The target here is a DUF2442 domain-containing protein from the Terrabacteria group, "DUF" being the label for a domain of unknown function; the sequence may be only one domain of a longer protein.

Target sequence: MERHQLFRVTKFKVVDDYTLRIRFDDGSEQTIDFLPVLYGPVFGPLRDKKLFAQVQLIAYAGCLEWPNGADFDPETLRNWPLYKDAIIANRQMFLEPVI

The site mixes two kinds of surface. One part is acidic, with target residues Glu65, Asp71, Asp73 and Glu75. The other is largely greasy, with Tyr39, Val42, Phe43, Phe72, Ile87, Met93 and Phe94. Loops supply much of it, including the stretch from Asn68 to Asp73, and helices carry Phe43, Tyr83, Ile87 and Asn90.

The binder is a nanobody, a single antibody domain that binds mostly through three loops, CDR1 to CDR3. Residues are numbered straight along the chain, not by an antibody scheme.

Starting binder: DVQLVESGGGLVNPGGSLRLSCAASGRTSSIRAMGWFRQAPGKEREFVVAILRNGIAEDAVSLEGRFTISRDNAKNTVYLQINSLRPEDTAVYYCASAPHTGPLKVLFERGAEYWGQGTLVTVSS

The predicted pose of the binder on its target:
Amino acid sequence: MERHQLFRVTKFKVVDDYTLRIRFDDGSEQTIDFLPVLYGPVFGPLRDKKLFAQVQLIAYAGCLEWPNGADFDPETLRNWPLYKDAIIANRQMFLEPVI
Amino acid sequence: DVQLVESGGGLVNPGGSLRLSCAASGRTSSIRAMGWFRQAPGKEREFVVAILRNGIAEDAVSLEGRFTISRDNAKNTVYLQINSLRPEDTAVYYCASAPHTGPLKVLFERGAEYWGQGTLVTVSS
């Protein structure tokens, strides 16, 4: 990402069903509840708790990856508060309207 | 670096079909997702469809299933099949690649990972 600062995930811990505590290479930390963003063909399957729990740190790439190939840009995770609302709003592209 | 080259654009009649291609070259092993976006005159660029290396695809629901992506991993090429073309589909269509799968809209807001030069699709009115 030539336009964005590069970050690497250095470790993580599962702290609730869909919640990870994530440490980055700049020493920062984010605790993220992923459930609101688990939608669409790529991320929707991760609503299965057993599949979500199989997340792995891919150390040479510095990213988290789930068994179905889903991942997030480490910069997106590092700056989660900046992106969360836009990601949740994007949900409408994959769901029927709720009345 | 990754190089993306789109092809297949042109002038088509309403109701017709068109197949766009995007060939990737360079450091293609880093690509986790490829997708198509479009920008109509005077409008913001919008997501059309994307596909993961493993074949899982996502499309915008507002496009009513008229846009189908497929992938030939051996050729590092994705295809966009556009059916039932309408004048409002007139746009420059861009291929993009990313080293991450999601969310694609956030990747847009930070700017492109790698983008092609675009191919123009014109649907006569």

In the starting model, CDR1 Arg32 forms salt bridges with target Glu65 and Asp71. CDR2 covers Pro41, Val42 and Asn68, while CDR3 runs from Asp71 across Phe72 to Ile87 and Asn90. The structures are models, and every verdict on binding comes from a structure predictor's view of the interface, not from a lab measurement. Each candidate is built on the baseline, meaning the best design so far.

The first candidate is N54F. Asn54 sits in CDR2, and its side chain hydrogen-bonds to the backbone of target Asn68. The modelled interaction gets weaker, so the baseline stays. The model finds no reliable placement for Phe54. A likely reason is that phenylalanine's side chain cannot make that hydrogen bond.

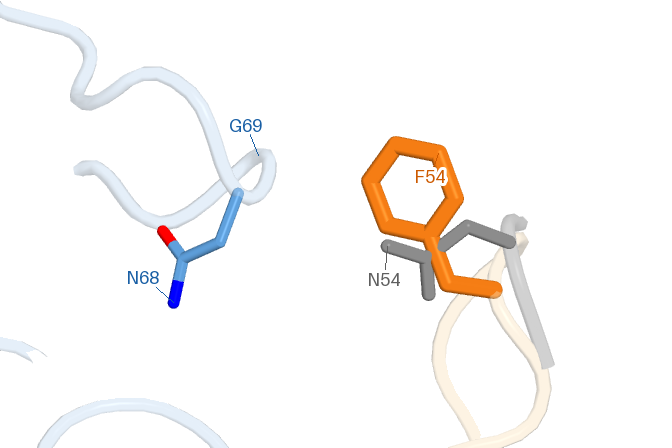
N54F in close-up, with the old side chain in gray, the new one in orange and target residues Asn68 and Gly69 in blue. Only one of the repeated predictions is pictured each time, with dashes for its possible hydrogen bonds; a bond that most other predictions lack is treated as absent in the text.

Next is L52F/G102R. Leu52, in CDR2, packs against target Val42; Gly102, in CDR3, pairs backbone to backbone with target Asp71. The calculation disfavors the pair, and the baseline is unchanged. Neither new residue settles into a trustworthy position. Both are bulkier than what they replace, which may be the trouble, but the two effects can't be separated.

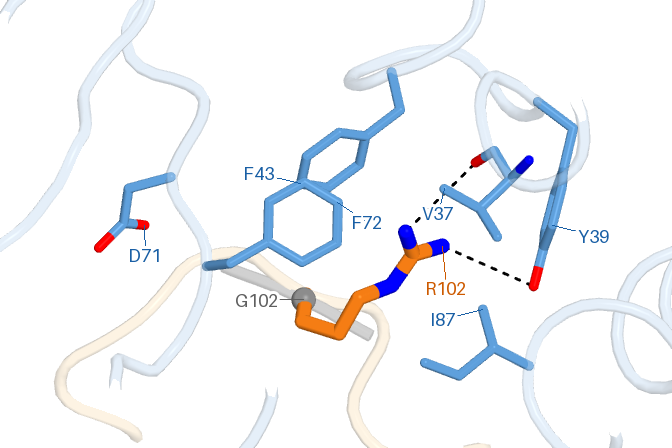
The G102R mutation, shown with target residues Val37, Tyr39, Phe43, Asp71, Phe72 and Ile87.

P99L changes a CDR3 residue at the edge of the interface, where Pro99 only grazes target Asp71. The prediction is essentially level, and the mutation isn't carried forward. Leu99 grazes Asp71 in the same way, and framework Val61 picks up packing on target Leu95. With so little contact before or after, a small effect is unsurprising.

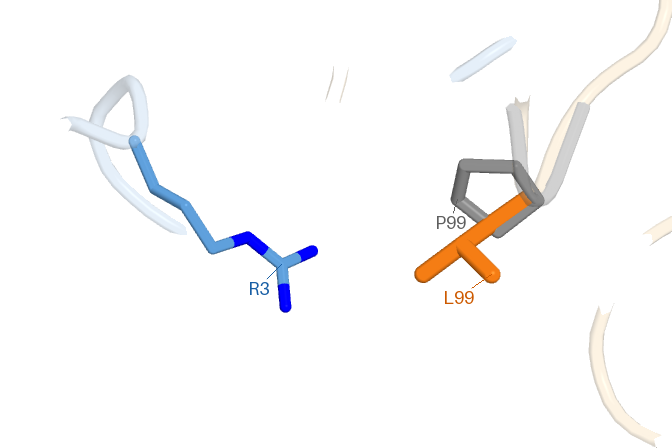
The P99L mutation beside target residue Arg3.

R32H/H100N touches two loops. Arg32 holds the salt bridges to target Glu65 and Asp71, while CDR3 His100 hydrogen-bonds to Asp71 and packs on Asp71, Phe72 and Asp73. This candidate is far less likely to bind, by the model, and is dropped. Neither replacement has a dependable pose. Histidine is a weaker positive charge than arginine and asparagine is smaller than histidine, so both anchors may suffer, in unknown shares.

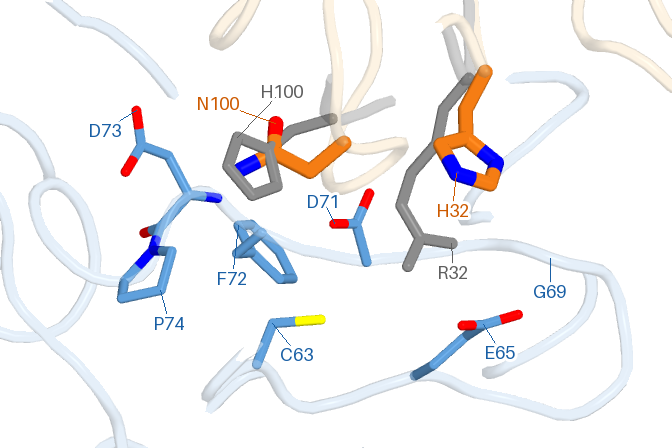
R32H and H100N laid onto the earlier design's pose, with target residues Cys63, Glu65, Gly69, Asp71, Phe72, Asp73 and Pro74.

H100R tests the CDR3 position alone, replacing the histidine that bonds to Asp71 and packs along Asp71, Phe72 and Asp73. It is predicted to destabilize the complex strongly, so His100 stays. The model can't place Arg100 with any certainty. On paper a positive charge suits these aspartates, so charge alone doesn't seem to be enough; the longer side chain may simply fit poorly where histidine packs.

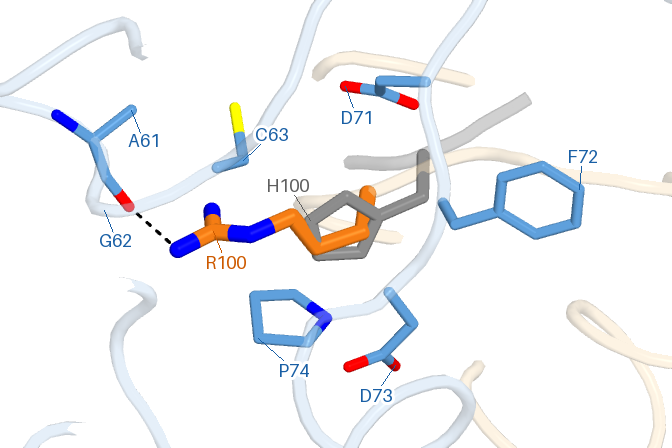
The H100R mutation among target residues Ala61, Gly62, Cys63, Asp71, Phe72, Asp73 and Pro74.

H100R/G102Y combines that same change with one at Gly102, whose backbone pairs with the backbone of target Asp71. The calculation disfavors it heavily, and the baseline holds. Both new side chains are left without a clear position. Since H100R alone already does this much damage, the candidate says little about Tyr102.

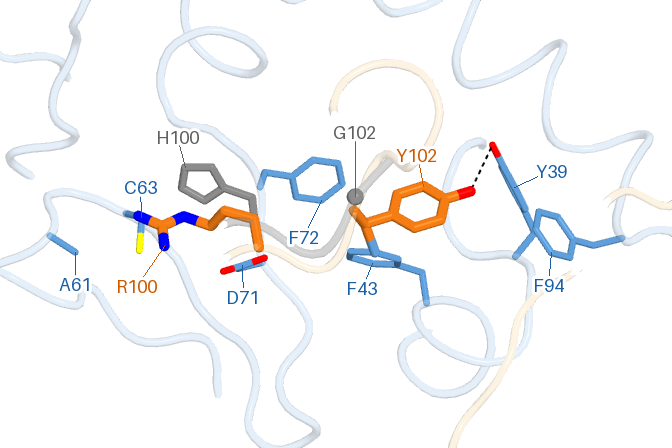
H100R and G102Y, with target residues Tyr39, Phe43, Ala61, Cys63, Asp71, Phe72 and Phe94.

T101V/L104M stays within CDR3. Thr101 hydrogen-bonds to target Asp71 through both its backbone and its side chain, while Leu104 has no lasting contact with the target. The modelled interaction gets stronger, and this pair becomes the new baseline. Val101 gives up the side-chain bonds, keeps the backbone one and packs on target Phe43. Met104 just reaches Val42. Elsewhere, His100 adds packing on Cys63 and Val106 on Asn90, while Glu58 loses Val42. Trading a polar side chain for a greasy one beside Phe43 is a plausible gain, though Met104 may share the credit.

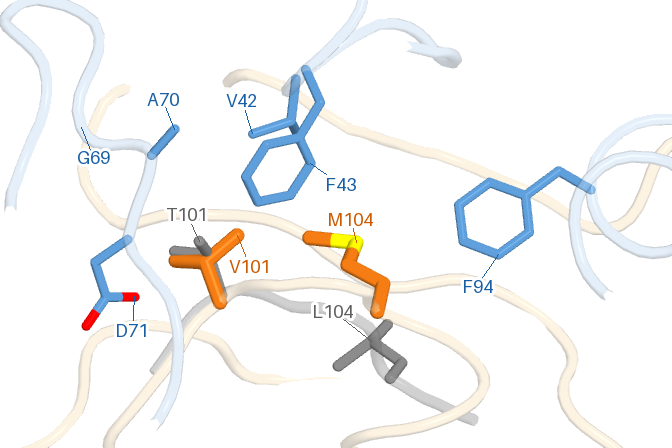
T101V and L104M, with target residues Val42, Phe43, Gly69, Ala70, Asp71 and Phe94.

H100F/V106F places two aromatic rings in CDR3. In the baseline, His100 packs on target Cys63, Asp71, Phe72, Asp73 and Pro74 and hydrogen-bonds to Asp71; Val106 packs on Ile87 and Asn90. The model rates the candidate less likely to bind, so neither mutation is kept. Phe100 retains all the packing but not the hydrogen bond, which may be part of the cost. Phe106 moves onto Tyr83, Ala86 and Ile87, and Arg32 loses its packing on Asp71. The two changes aren't separated.

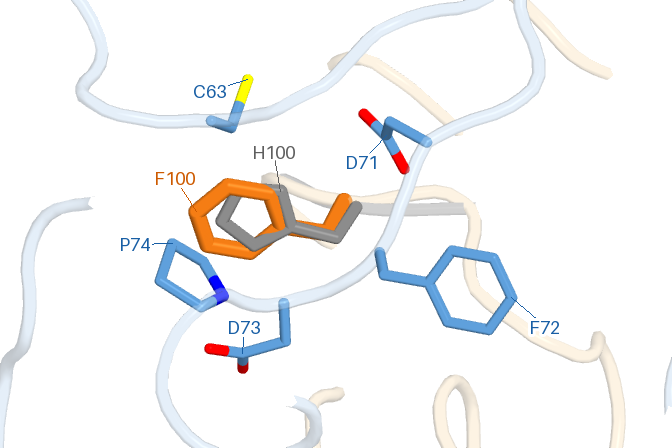
The H100F mutation against target residues Cys63, Asp71, Phe72, Asp73 and Pro74.

M104S/E109F is another CDR3 pair. Met104 brushes target Val42, and Glu109 has no stable contact. The complex is predicted to be less stable, and the baseline remains. Ser104 now packs on Ile87, and Phe109 still finds nothing lasting to touch. Neighboring Val106 loses both Ile87 and Asn90, a visible setback, but the contacts don't show which mutation causes it.

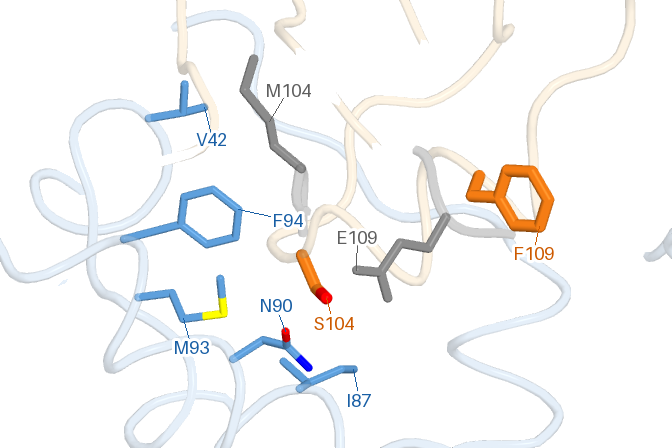
M104S and E109F, with target residues Val42, Ile87, Asn90, Met93 and Phe94.

N54Y/P99L returns to CDR2 Asn54, whose side chain bonds to the backbone of target Asn68, and to Pro99, which skims Asp71. The calculation disfavors the pair, so both original residues stay. Tyr54 packs on Asn68 and Gly69 but loses the hydrogen bond, Leu99 still only skims Asp71, and the whole pose shifts. P99L was neutral by itself in the earlier baseline, so suspicion falls on N54Y, without proof.

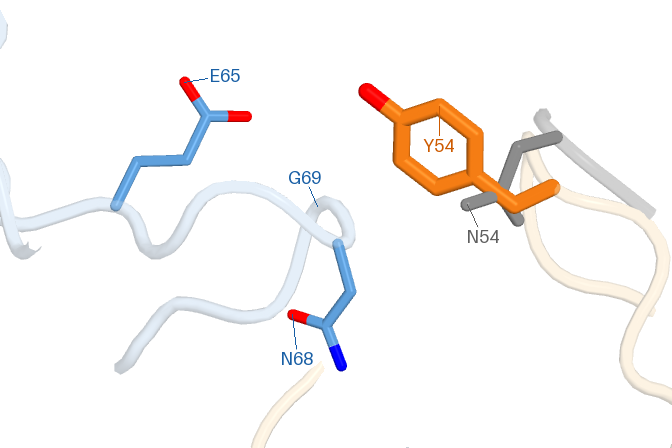
The N54Y mutation near target residues Glu65, Asn68 and Gly69.

R32Y removes the CDR1 arginine that forms salt bridges with target Glu65 and Asp71 and packs on Asp71. The modelled interaction becomes far weaker, and Arg32 stays in the baseline. Tyr32 gets no confident placement. Tyrosine is neutral, so it can't replace a positive charge facing two acids, and that is probably the main loss.

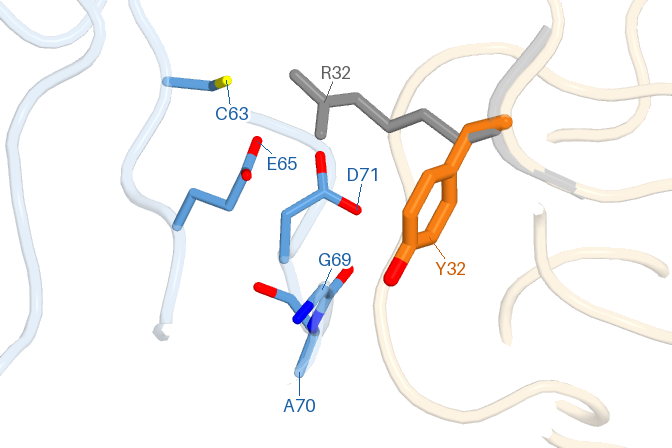
R32Y laid onto the earlier design's pose, with target residues Cys63, Glu65, Gly69, Ala70 and Asp71.

M34I/K105R pairs a CDR1 residue that has no steady target contact with a CDR3 lysine that packs on target Asn90 and Met93. This one is favored by the calculation and becomes the baseline. Ile34 still makes no steady contact, while Arg105 packs on Asn90 and Phe94. Contacts alone don't explain the gain, and it can't be assigned to either mutation.

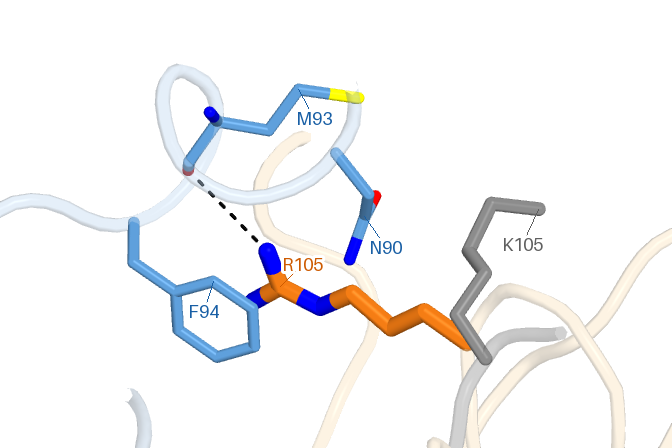
The K105R mutation with target residues Asn90, Met93 and Phe94.

H100R/R110E changes both ends of CDR3's contact surface. His100 packs from Cys63 to Pro74 and bonds to Asp71; Arg110 forms a salt bridge with target Glu75, hydrogen-bonds to Tyr83 and packs on His4 and Tyr83. By the model, the candidate is much less likely to bind, and the baseline survives. Neither new side chain is placed reliably. Glu110 would put a negative charge near Glu75, an expected clash of like charges, but H100R was already very costly alone.

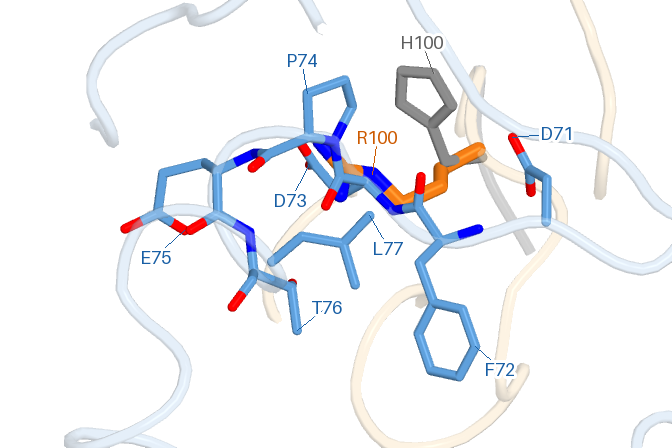
H100R laid onto the earlier design's pose, with target residues Asp71, Phe72, Asp73, Pro74, Glu75, Thr76 and Leu77.

H100Y is a single change at the same histidine, with its packing on Cys63, Asp71, Phe72, Asp73 and Pro74 and its hydrogen bond to Asp71. It is predicted to destabilize the complex, so histidine remains. Tyr100 keeps every packing partner, yet the bond to Asp71 is gone, and Arg32 no longer packs on Asp71. The missing bond is the likeliest reason, since packing here is otherwise preserved.

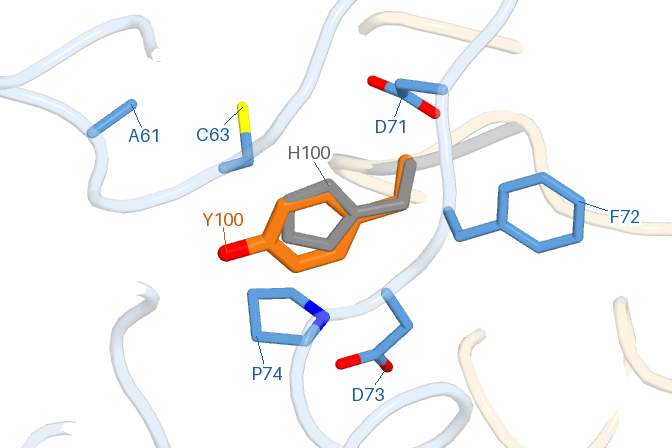
The H100Y mutation with target residues Ala61, Cys63, Asp71, Phe72, Asp73 and Pro74.

R105N shortens the CDR3 arginine that packs on target Asn90 and Phe94. The prediction hardly moves, and Arg105 is retained. Asn105 makes only slight contact with the same two residues. The arginine's packing therefore seems to add little in this model.

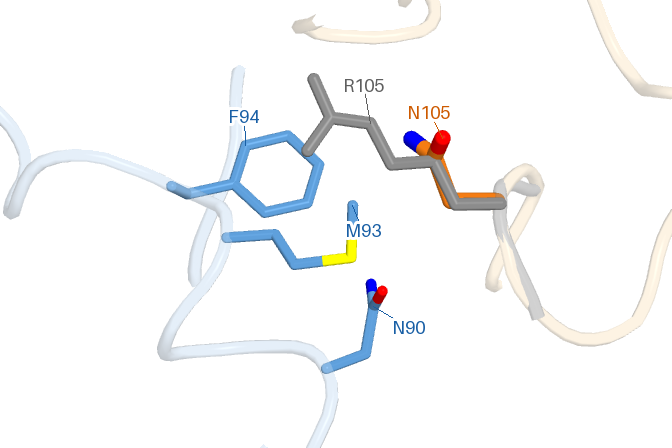
The R105N mutation with target residues Asn90, Met93 and Phe94.

P103I swaps a CDR3 proline that packs on target Phe72 and Ile87. The mutation is predicted to stabilize the complex, and Ile103 joins the baseline. It keeps both partners and adds Tyr39 and Phe43, while Leu107 loses packing on Thr76. More greasy contact with a greasy patch is a reasonable explanation, and here a single mutation earns the credit.

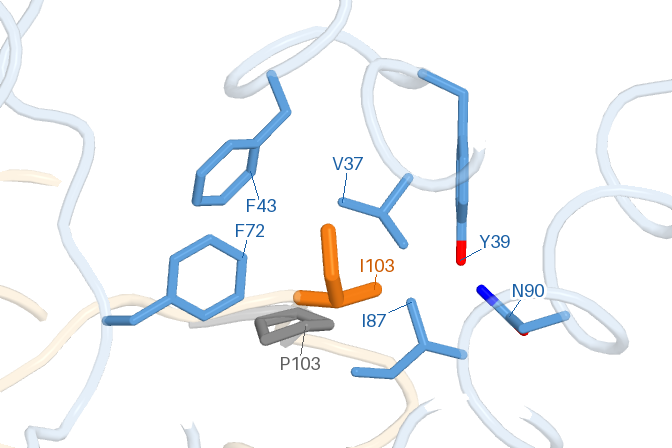
The P103I mutation with target residues Val37, Tyr39, Phe43, Phe72, Ile87 and Asn90.

G102Y/L107E involves Gly102, still paired through its backbone with target Asp71, and Leu107, which packs on Tyr83. The calculation disfavors the candidate strongly, and the baseline stands. Tyr102 hydrogen-bonds to and packs on Asp73, while Glu107 does the same with Thr76. Those new contacts come with losses: the Gly102 pairing goes, Ile103 leaves Tyr39, and Arg105 leaves Asn90 and Phe94. Which mutation starts this is unclear.

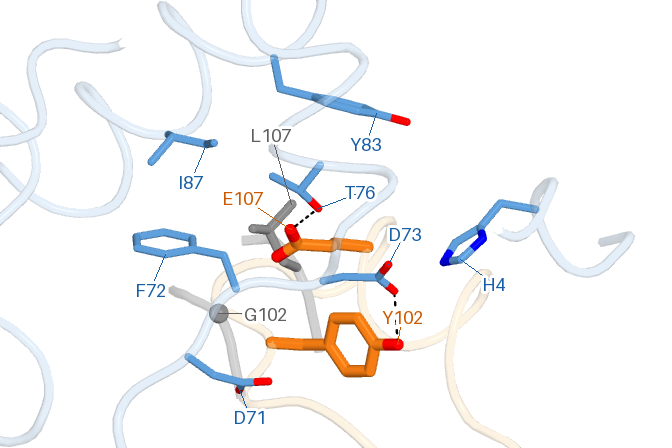
G102Y and L107E, with target residues His4, Asp71, Phe72, Asp73, Thr76, Tyr83 and Ile87.

N54F/G111A combines the CDR2 asparagine that bonds to the Asn68 backbone with a CDR3 glycine that lightly touches target His4. The modelled interaction gets much weaker, so neither change is adopted. Phe54 has no lasting contact, and Ala111 lightly touches His4 and Asp73. The pose shifts, and Arg32 loses its salt bridge to Asp71. Losing Asn54's bond fits the result, but G111A may contribute.

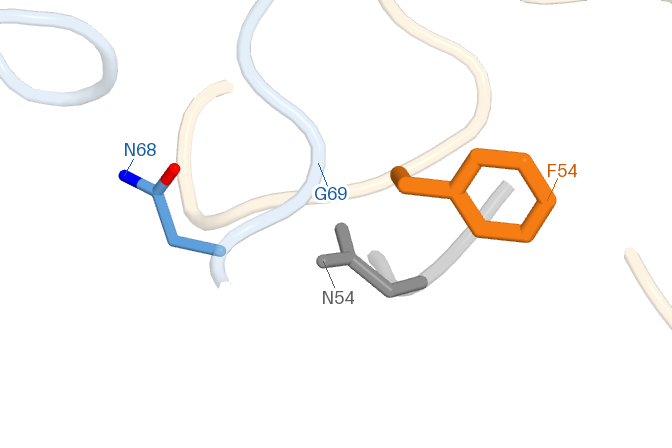
The N54F mutation beside target residues Asn68 and Gly69.

H100L/I103V alters two CDR3 contacts: His100, with its packing and its bond to Asp71, and Ile103, which packs on target Tyr39, Phe43, Phe72 and Ile87. The candidate is far less likely to bind, by the model, and the baseline is kept. Neither side chain is positioned with confidence. Leucine can't hydrogen-bond through its side chain, which may matter most, but valine's smaller size could also cost something.

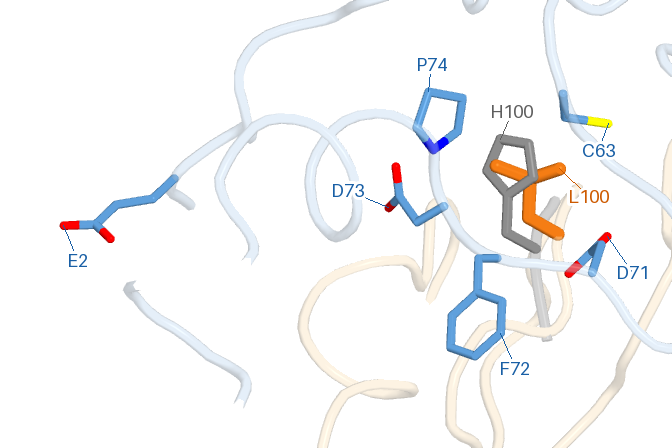
The H100L mutation with target residues Glu2, Cys63, Asp71, Phe72, Asp73 and Pro74.

The overall best is therefore the baseline set by P103I. Relative to the starting binder it carries M34I/T101V/P103I/L104M/K105R, and its predicted binding is far better than the start's.

Best design: DVQLVESGGGLVNPGGSLRLSCAASGRTSSIRAIGWFRQAPGKEREFVVAILRNGIAEDAVSLEGRFTISRDNAKNTVYLQINSLRPEDTAVYYCASAPHVGIMRVLFERGAEYWGQGTLVTVSS

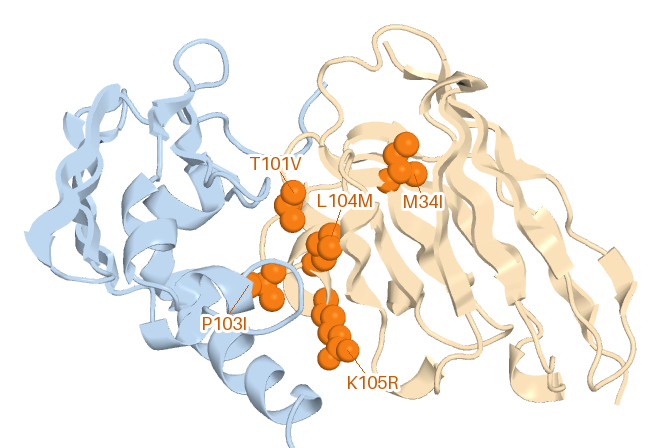
The whole final complex, with the target in pale blue, the binder in pale orange and the side chains that differ from the start as orange spheres.

So what does this target want from a binder? On the acidic side, the predictions favor arginine at binder position 32, facing target Glu65 and Asp71; neutral tyrosine fails badly there, and histidine fails alongside a second change. Position 100 wants histidine, which combines packing with a hydrogen bond to Asp71. Tyrosine and arginine both lose on their own, arginine by more, and phenylalanine, leucine and asparagine lose in combinations.

Position 54 favors a small polar side chain that can bond to the Asn68 backbone, so avoid large aromatics. Glycine looks best at 102, where its backbone pairs with Asp71, although every replacement was tested alongside another change.

Toward Tyr39, Phe43, Phe72 and Ile87, the predictions favor greasy side chains. Isoleucine at 103 has the clearest support; valine at 101 is promising but arrived with L104M. Position 105 looks tolerant, since asparagine does about as well as arginine, and so does 99, at least for leucine. Keeping Arg110 near Glu75 makes chemical sense, but its one replacement came with the harmful H100R, so that lesson stays provisional. In short, match the acids with Arg32 and His100, fill the greasy patch from the middle of CDR3, and don't trade an established hydrogen bond for bulk.